The target is a B3 domain-containing protein from Ericales.

Target sequence: MDDLNYAPQEPEMWPVSKVLTSSDTSISNAKLHFPKHPFQDRVVEQMGADQKRTLNTDSFRLVVQVVDNDTNEHREMILTNVGCGYNLSSMWGEVIRKKNLKAKQVIRVRWADDCLHFTVPPQSD

Starting binder sequence: DPAVVLLEQAEAATTMREKVHLFAQFQRVLVRRRRERDRLAGQNEKALAASAARLKRLTKRMHRLFD

Computed backbone of the complex, before any changes:
């Protein structure tokens, strides 16, 4: 009865991963930046038509529900299309502080149930 | 006008959490009006243009709270 767990397919469950930069974890900056690819293809394109129109054509700022999958905390944040990518802001600073986020940690995100879900798994040593 | 009320509430709110929540409500109003405007597009293009211009100015005021 020594069933080994096959390697989970983390990229399929979490289609976007990013190594957090100093800027992403700066309280004074309080913005998480996603380069356009793969975030646009794997997150934004899964949004509803009205959300995509708001984000890509009309105002370029979309209020999204953000779910911390480690704590089940829900927050409303602003996702902004900045041309070269997307910034998540407004309540991101609270996440940095509460989770004590540091550069070089990995954040993983997915779009599901009209929410942006994220996890910051423990670093492997 | 519900959009103006929400904007004035967001301008008066004292926390970022409440400002973002009011922006979410404001966004829902704008989407609903955009859908209605699109439905009426063949009926009165001048009135629709005026409505869109007004909402664009209101949206800019809301966005400035987060710049």
């Amino acid at each position: 009865m020594d069933d080994l767990n096959y390697a989970p397919q983390e990229p399929e469950m979490w289609p976007v991963s990013k190594v957090l930069t100093s800027s992403d974890t700066s309280i004074s900056n309080a913005k998480l930046h996603f380069p356009k690819h793969p975030f646009q293809d794997r997150v934004v394109e899964q949004m509803g038509a009205d959300q995509k129109r708001t984000l890509n054509t009309d105002s370029f700022r979309l209020v999204v529900q953000v779910v911390d999958n480690d704590t089940n905390e829900h927050r409303e944040m602003i996702l902004t299309n900045v041309g070269c990518g997307y910034n998540l802001s407004s309540m991101w600073g609270e996440v940095i502080r509460k989770k004590n986020l540091k550069a070089k940690q990995v954040i993983r995100v997915r779009w599901a149930d009209d929410c942006l879900h994220f996890t910051v798994p423990p670093q492997s040593d | 006008d519900p959009a103006v009320v929400l904007l004035e509430q967001a301008e008066a709110a004292t926390t970022m959490r409440e400002k973002v929540h009011l922006f979410a409500q404001f966004q829902r109003v704008l989407v609903r009006r955009r859908r209605e405007r699109d439905r009426l597009a063949g009926q009165n293009e001048k009135a629709l243009a005026a409505s869109a211009a007004r909402l664009k100015r209101l949206t800019k005021r809301m966005h400035r709270l987060f710049d």

Every structure and every effect on binding described here is computed, not measured.

## Trial 1: p.Met16Phe

Binder Met16, in helix 2, rests against target loop residues Ser90 and Met91. Replacing it with phenylalanine is predicted to impair binding, and the starting design remains the baseline. The variant cannot be placed reliably on the target, perhaps because a rigid ring fits this loop less well than flexible methionine.

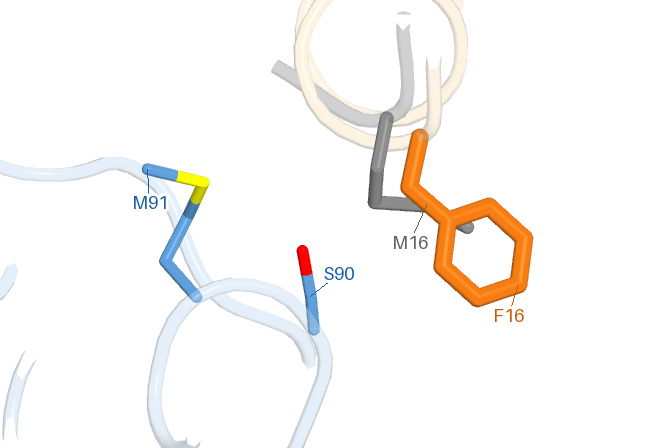
p.Met16Phe beside target Ser90 and Met91, with the old side chain in gray, the new one in orange and target residues in blue. Dashes in these pictures mark polar contacts in a single prediction; some don't hold up in repeat predictions, and the text doesn't count them.

## Trial 2: p.Arg17Glu

This mutation reverses the charge of binder Arg17, which touches target Met91, forms a salt bridge with Glu94 and lies near Arg75. It is predicted to be neutral and is not kept. Glu17 retains only the Met91 contact, so relief from repulsion by Arg75 may offset the lost bridge.

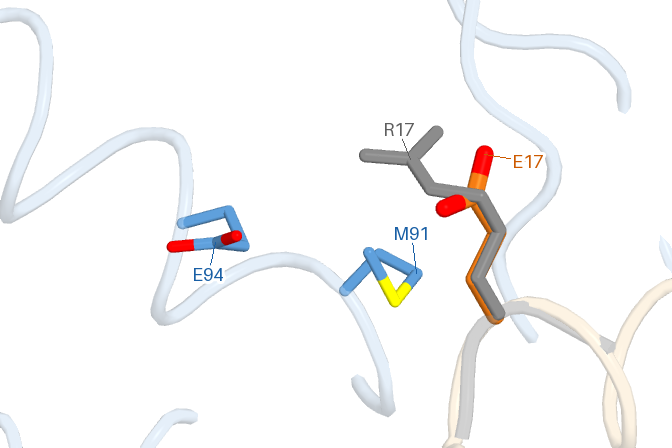
p.Arg17Glu with target Met91 and Glu94.

## Trial 3: p.Arg34Asn

Binder Arg34, on helix 2, makes salt bridges to target Asp50 and Asp58, hydrogen bonds to Thr54 and the Asp50 backbone, and lies against Arg53 despite their like charges. With asparagine here, the design comes out behind in the prediction and has no dependable binding mode. A short, neutral amide probably cannot span the two carboxylates.

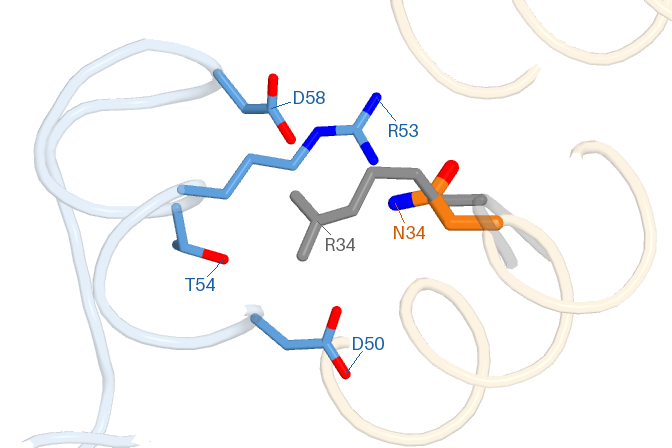
p.Arg34Asn with target Asp50, Arg53, Thr54 and Asp58.

## Trial 4: p.Val20Ile and p.Arg34Lys

Binder Val20, which contacts target Glu76 and Met77, becomes isoleucine, while lysine replaces Arg34 at the aspartate pair. Together they are predicted to weaken binding, and the binder's placement becomes uncertain. Lysine keeps the charge but may miss arginine's hydrogen-bonding geometry, although the extra bulk at position 20 could also be responsible.

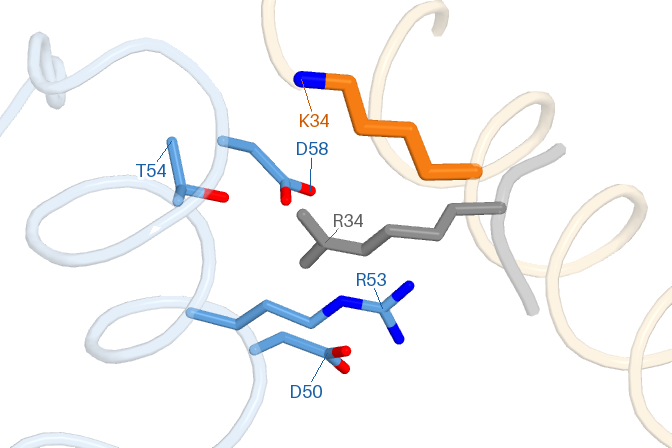
p.Arg34Lys laid onto the baseline pose, with target Asp50, Arg53, Thr54 and Asp58.

## Trial 5: p.His63Tyr

In binder helix 3, His63 sits against target Ser59 and Arg61. Tyrosine comes out about level in the prediction, so the baseline stands. Tyr63 makes no lasting target contact, suggesting that the histidine's packing contributes little in this design.

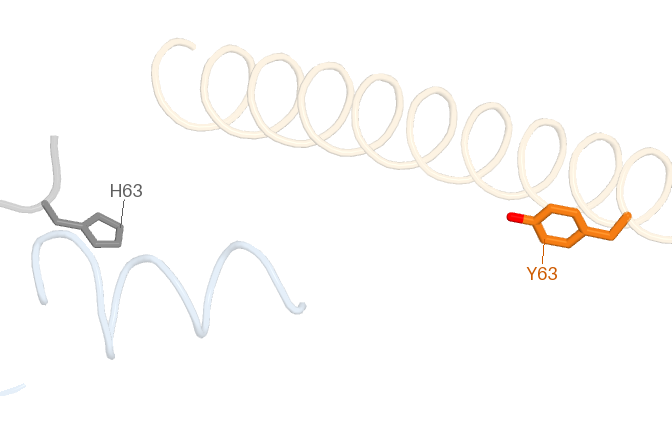
p.His63Tyr, with the old binder laid onto the new pose and no target residue near enough to draw.

## Trial 6: p.Phe23Leu and p.Arg34Ile

Binder Phe23 covers Val63 and Ile78 on the target's strands. It becomes leucine, and Arg34, the partner of target Asp50 and Asp58, becomes isoleucine. The pair is predicted to be deleterious, and no convincing complex emerges. Reduced hydrophobic coverage and lost salt bridges are both plausible causes.

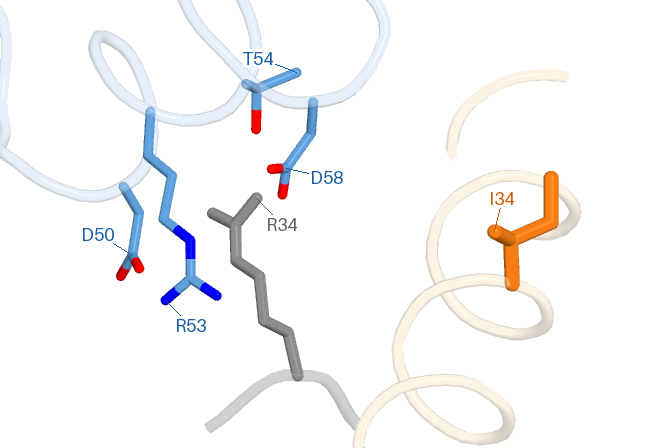
p.Arg34Ile laid onto the baseline pose, with target Asp50, Arg53, Thr54 and Asp58.

## Trial 7: p.Gln27Thr and p.Arg34Gln

Binder Gln27 touches target Leu62 and hydrogen bonds to the Val63 backbone. Threonine takes its place, and glutamine replaces the salt-bridging Arg34. The modelled interface deteriorates, leaving the binding mode unresolved. Threonine may be too short to reach the strand and glutamine lacks a charge, but their effects cannot be separated.

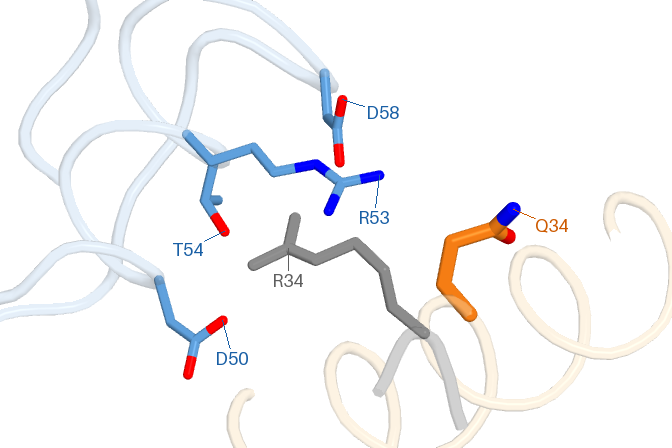
p.Arg34Gln laid onto the baseline pose, with target Asp50, Arg53, Thr54 and Asp58.

## Trial 8: p.Ser51Gln and p.Arg54Tyr

Binder Ser51 and Arg54, both in helix 3 and neither in steady contact with the target, become glutamine and tyrosine. The design comes out far ahead in the prediction and becomes the baseline. The new residues also stay off the target, so contacts do not explain the gain. Either mutation might stabilize helix 3 or alter how it packs within the binder.

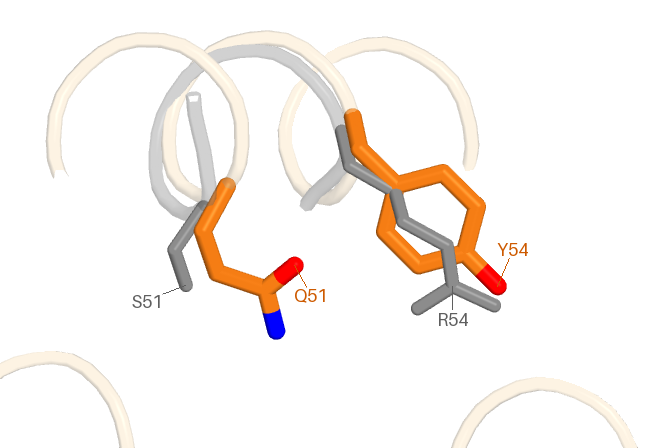
p.Ser51Gln and p.Arg54Tyr, with no target residue near enough to draw.

## Trial 9: p.Phe23Trp and p.Arg34His

Tryptophan replaces binder Phe23 over target Val63 and Ile78, and histidine replaces Arg34 at the aspartates. This is predicted to weaken binding greatly against the new baseline. No reliable placement is found. The larger ring may crowd the strands, or the shorter, mostly neutral histidine may fail to hold the carboxylates.

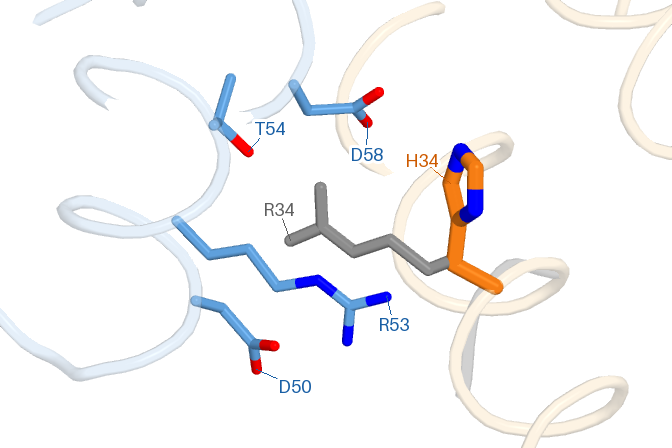
p.Arg34His laid onto the baseline pose, with target Asp50, Arg53, Thr54 and Asp58.

## Trial 10: p.Met16Thr

Binder Met16, lying against target Ser90 and Met91, becomes threonine. The mutation is predicted to impair binding and is dropped. Thr16 still touches both residues, and binder Arg34 gains packing against target Asp58, so no lost contact accounts for the result. Since phenylalanine also falls behind, methionine's reach and flexibility may be what suits this loop.

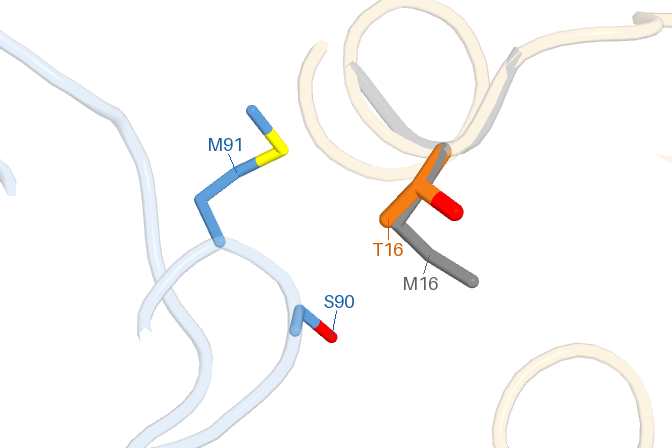
p.Met16Thr with target Ser90 and Met91.

## Trial 11: p.His63Phe

In this baseline, binder His63 contacts target Ser59 and Arg61, and its backbone hydrogen bonds to Arg61. With phenylalanine, the modelled interface deteriorates sharply. Phe63 keeps the packing but loses the hydrogen bond. A wholly nonpolar ring may suit this polar patch poorly; tyrosine, tolerated in the earlier baseline, at least carries a hydroxyl.

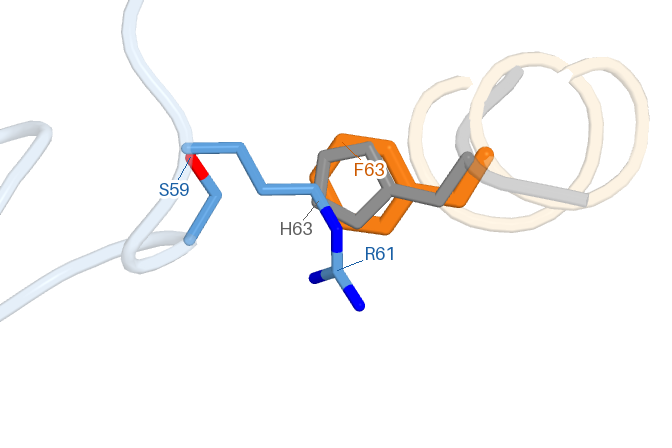
p.His63Phe with target Ser59 and Arg61.

## Trial 12: p.Arg34Leu

Binder Arg34, still engaging target Asp50, Arg53, Thr54 and Asp58, is changed to leucine on its own. The variant comes out far behind in the prediction, without a trustworthy bound arrangement. Leucine's side chain offers neither charge nor hydrogen bonds, which supports the inference from asparagine that arginine's polar network anchors this end of helix 2.

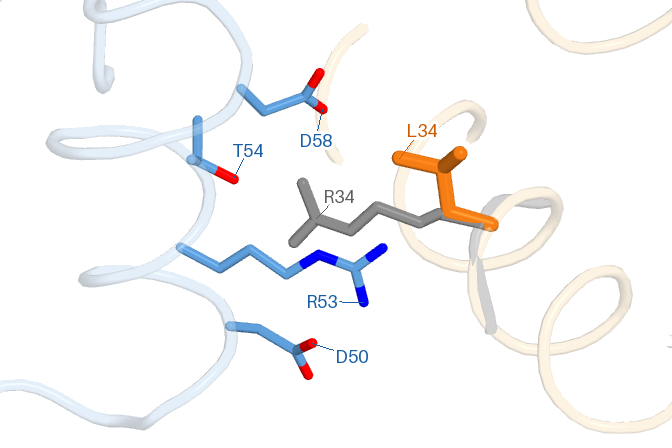
p.Arg34Leu laid onto the baseline pose, with target Asp50, Arg53, Thr54 and Asp58.

## Trial 13: p.Phe23Met and p.His63Thr

Methionine replaces binder Phe23 at target Val63 and Ile78, while threonine replaces binder His63 at target Ser59 and Arg61. The combination is predicted to be strongly deleterious, and the binder's position is poorly defined. Removing both rings may leave too little packing surface, though either mutation could dominate.

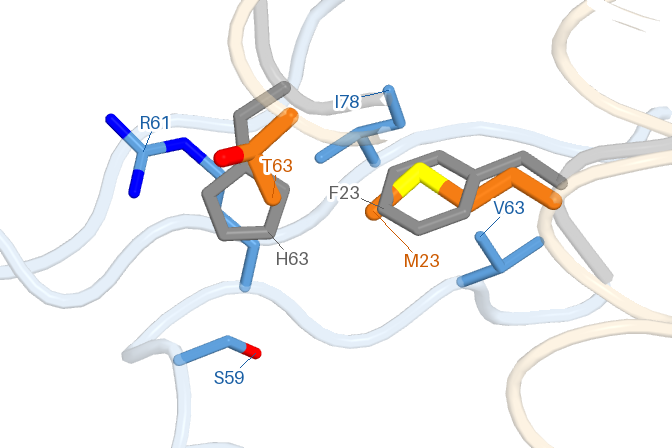
p.Phe23Met and p.His63Thr with target Ser59, Arg61, Val63 and Ile78.

## Trial 14: p.Val31Arg and p.Arg34Trp

Binder Val31, which touches target Asp50, becomes arginine, and the salt-bridging Arg34 one turn away becomes tryptophan. These mutations are predicted to impair binding severely. Arg31 touches Asp50 without forming a salt bridge, and Trp34 has no stable partner. Binder Val20 gains contact with target Val63, while binder Gln27 loses target Leu62. An arginine at 31 apparently cannot stand in for Arg34, at least alongside tryptophan.

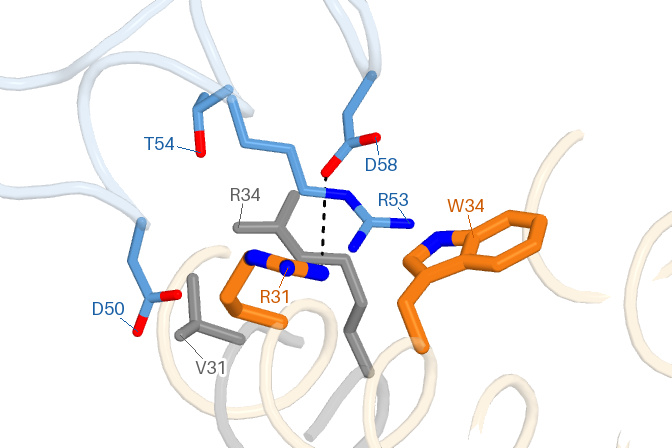
p.Val31Arg and p.Arg34Trp with target Asp50, Arg53, Thr54 and Asp58.

## Trial 15: p.Ala24Tyr and p.Phe66Ile

Binder Ala24, against target Val63, becomes tyrosine, and Phe66, which reaches target Ile78 from the binder's terminal loop, becomes isoleucine. In the prediction the variant falls far behind, with no well-defined complex. Tyrosine may overfill the space alanine occupies, or isoleucine may cover Ile78 less fully.

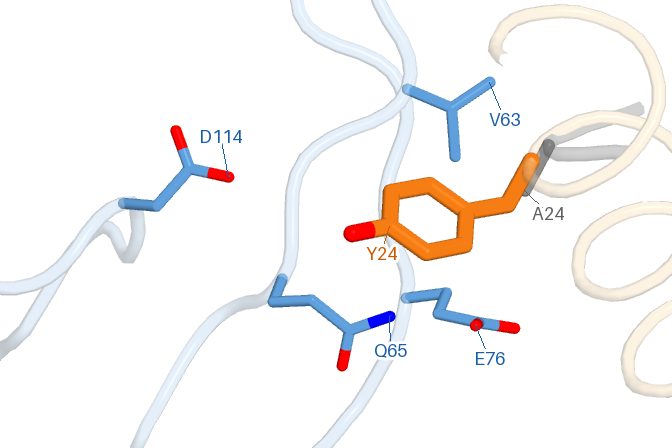
p.Ala24Tyr with target Val63, Gln65, Glu76 and Asp114.

## Trial 16: p.Asp67Pro

The binder's last residue, Asp67, forms a salt bridge with target Arg61 in the starting design but only grazes it in the baseline. Proline here is predicted to improve binding and is carried forward. Pro67 merely brushes target Lys31, but the backbone of binder Phe66 gains a hydrogen bond to Arg61. Proline may restrain the tail in a shape that favors this bond.

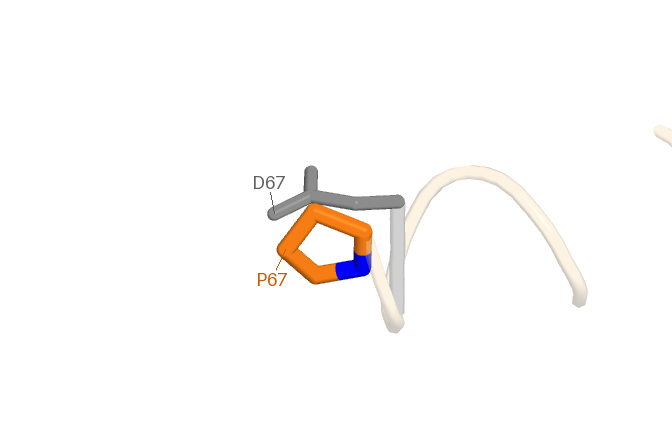
p.Asp67Pro, with no target residue near enough to draw.

## Trial 17: p.Leu55Asp

Binder Leu55, in helix 3 and without a persistent target contact, becomes aspartate. The mutation is predicted to strengthen binding greatly and joins the baseline. Asp55 has no steady target partner either, and binder His63 loses its backbone hydrogen bond to target Arg61, so the contacts leave the gain unexplained. A change in the binder's overall charge or helix packing is possible.

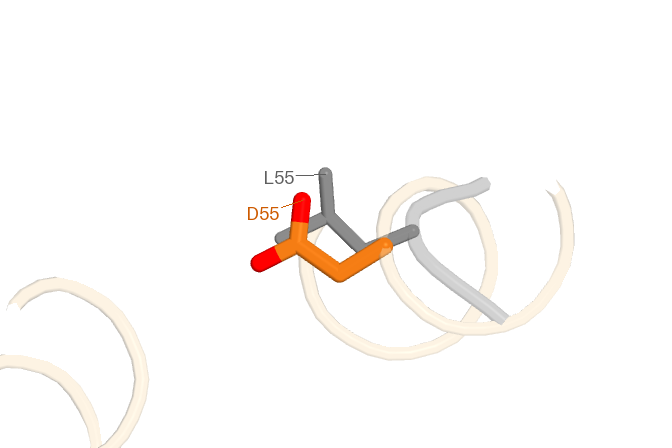
p.Leu55Asp, with no target residue near enough to draw.

## Trial 18: p.His63Gln

Glutamine replaces binder His63, which still lies against target Ser59 and Arg61. Predicted binding is essentially unchanged, and histidine stays. Gln63 touches only Arg61, consistent with a site that accepts several side chains bearing a polar group.

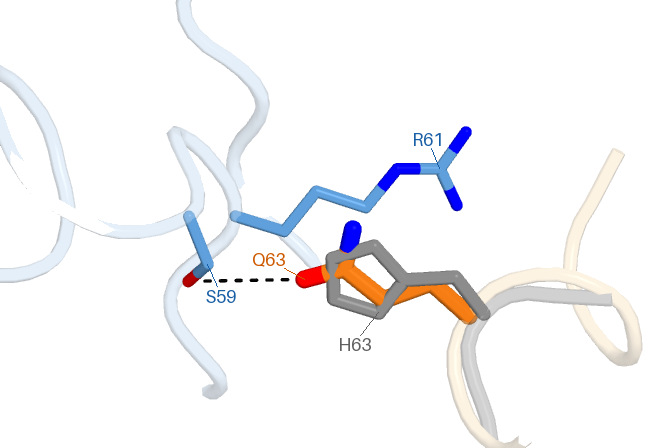
p.His63Gln with target Ser59 and Arg61.

## Trial 19: p.Arg35Gln

Binder Arg35, which rests against target Asp50 and forms a salt bridge with it, becomes glutamine. The change is predicted to be neutral and is not adopted. Gln35 keeps the packing and hydrogen bonds to Asp50, which may suffice while binder Arg34 supplies the positive charge.

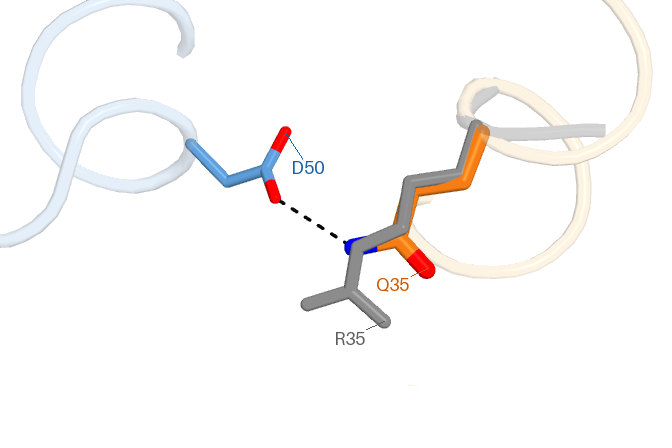
p.Arg35Gln with target Asp50.

## The resulting design

The best design carries p.Ser51Gln, p.Arg54Tyr, p.Leu55Asp and p.Asp67Pro. It comes out far ahead of the start in the prediction, with a confidently modelled interface.

Final binder sequence: DPAVVLLEQAEAATTMREKVHLFAQFQRVLVRRRRERDRLAGQNEKALAAQAAYDKRLTKRMHRLFP

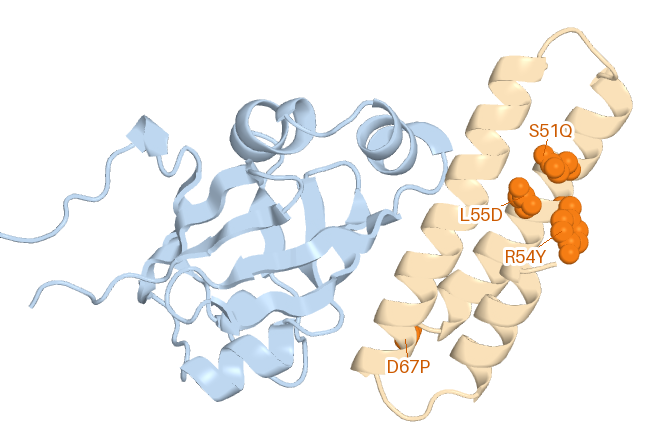
The whole final complex, with the target in pale blue, the binder in pale orange and side chains that differ from the start as orange spheres.

## What the target wants

The predictions favor keeping binder helix 2 as the main contact surface. The clearest preferences are arginine at 34, facing target Asp50 and Asp58, and flexible methionine at 16, against target Ser90 and Met91. Between them, binder Val20, Phe23, Ala24 and Gln27 meet the target's strands through packing and hydrogen bonds to the backbone, joined by Phe66 from the tail. These were changed only in pairs, so their individual importance is uncertain. Binder His21 and Asp38, which pair with target Glu76 and Arg53, are untested.

Binder positions 17 and 35 tolerate losing their positive charge, and position 63 accepts histidine, glutamine or tyrosine in the designs tested. The predictions disfavor replacing Arg34, placing phenylalanine at 16 or 63, and placing threonine at 16. All the predicted gains lie outside the main contact surface: proline at the tail, aspartate at 55, and the Gln51 and Tyr54 pair in helix 3.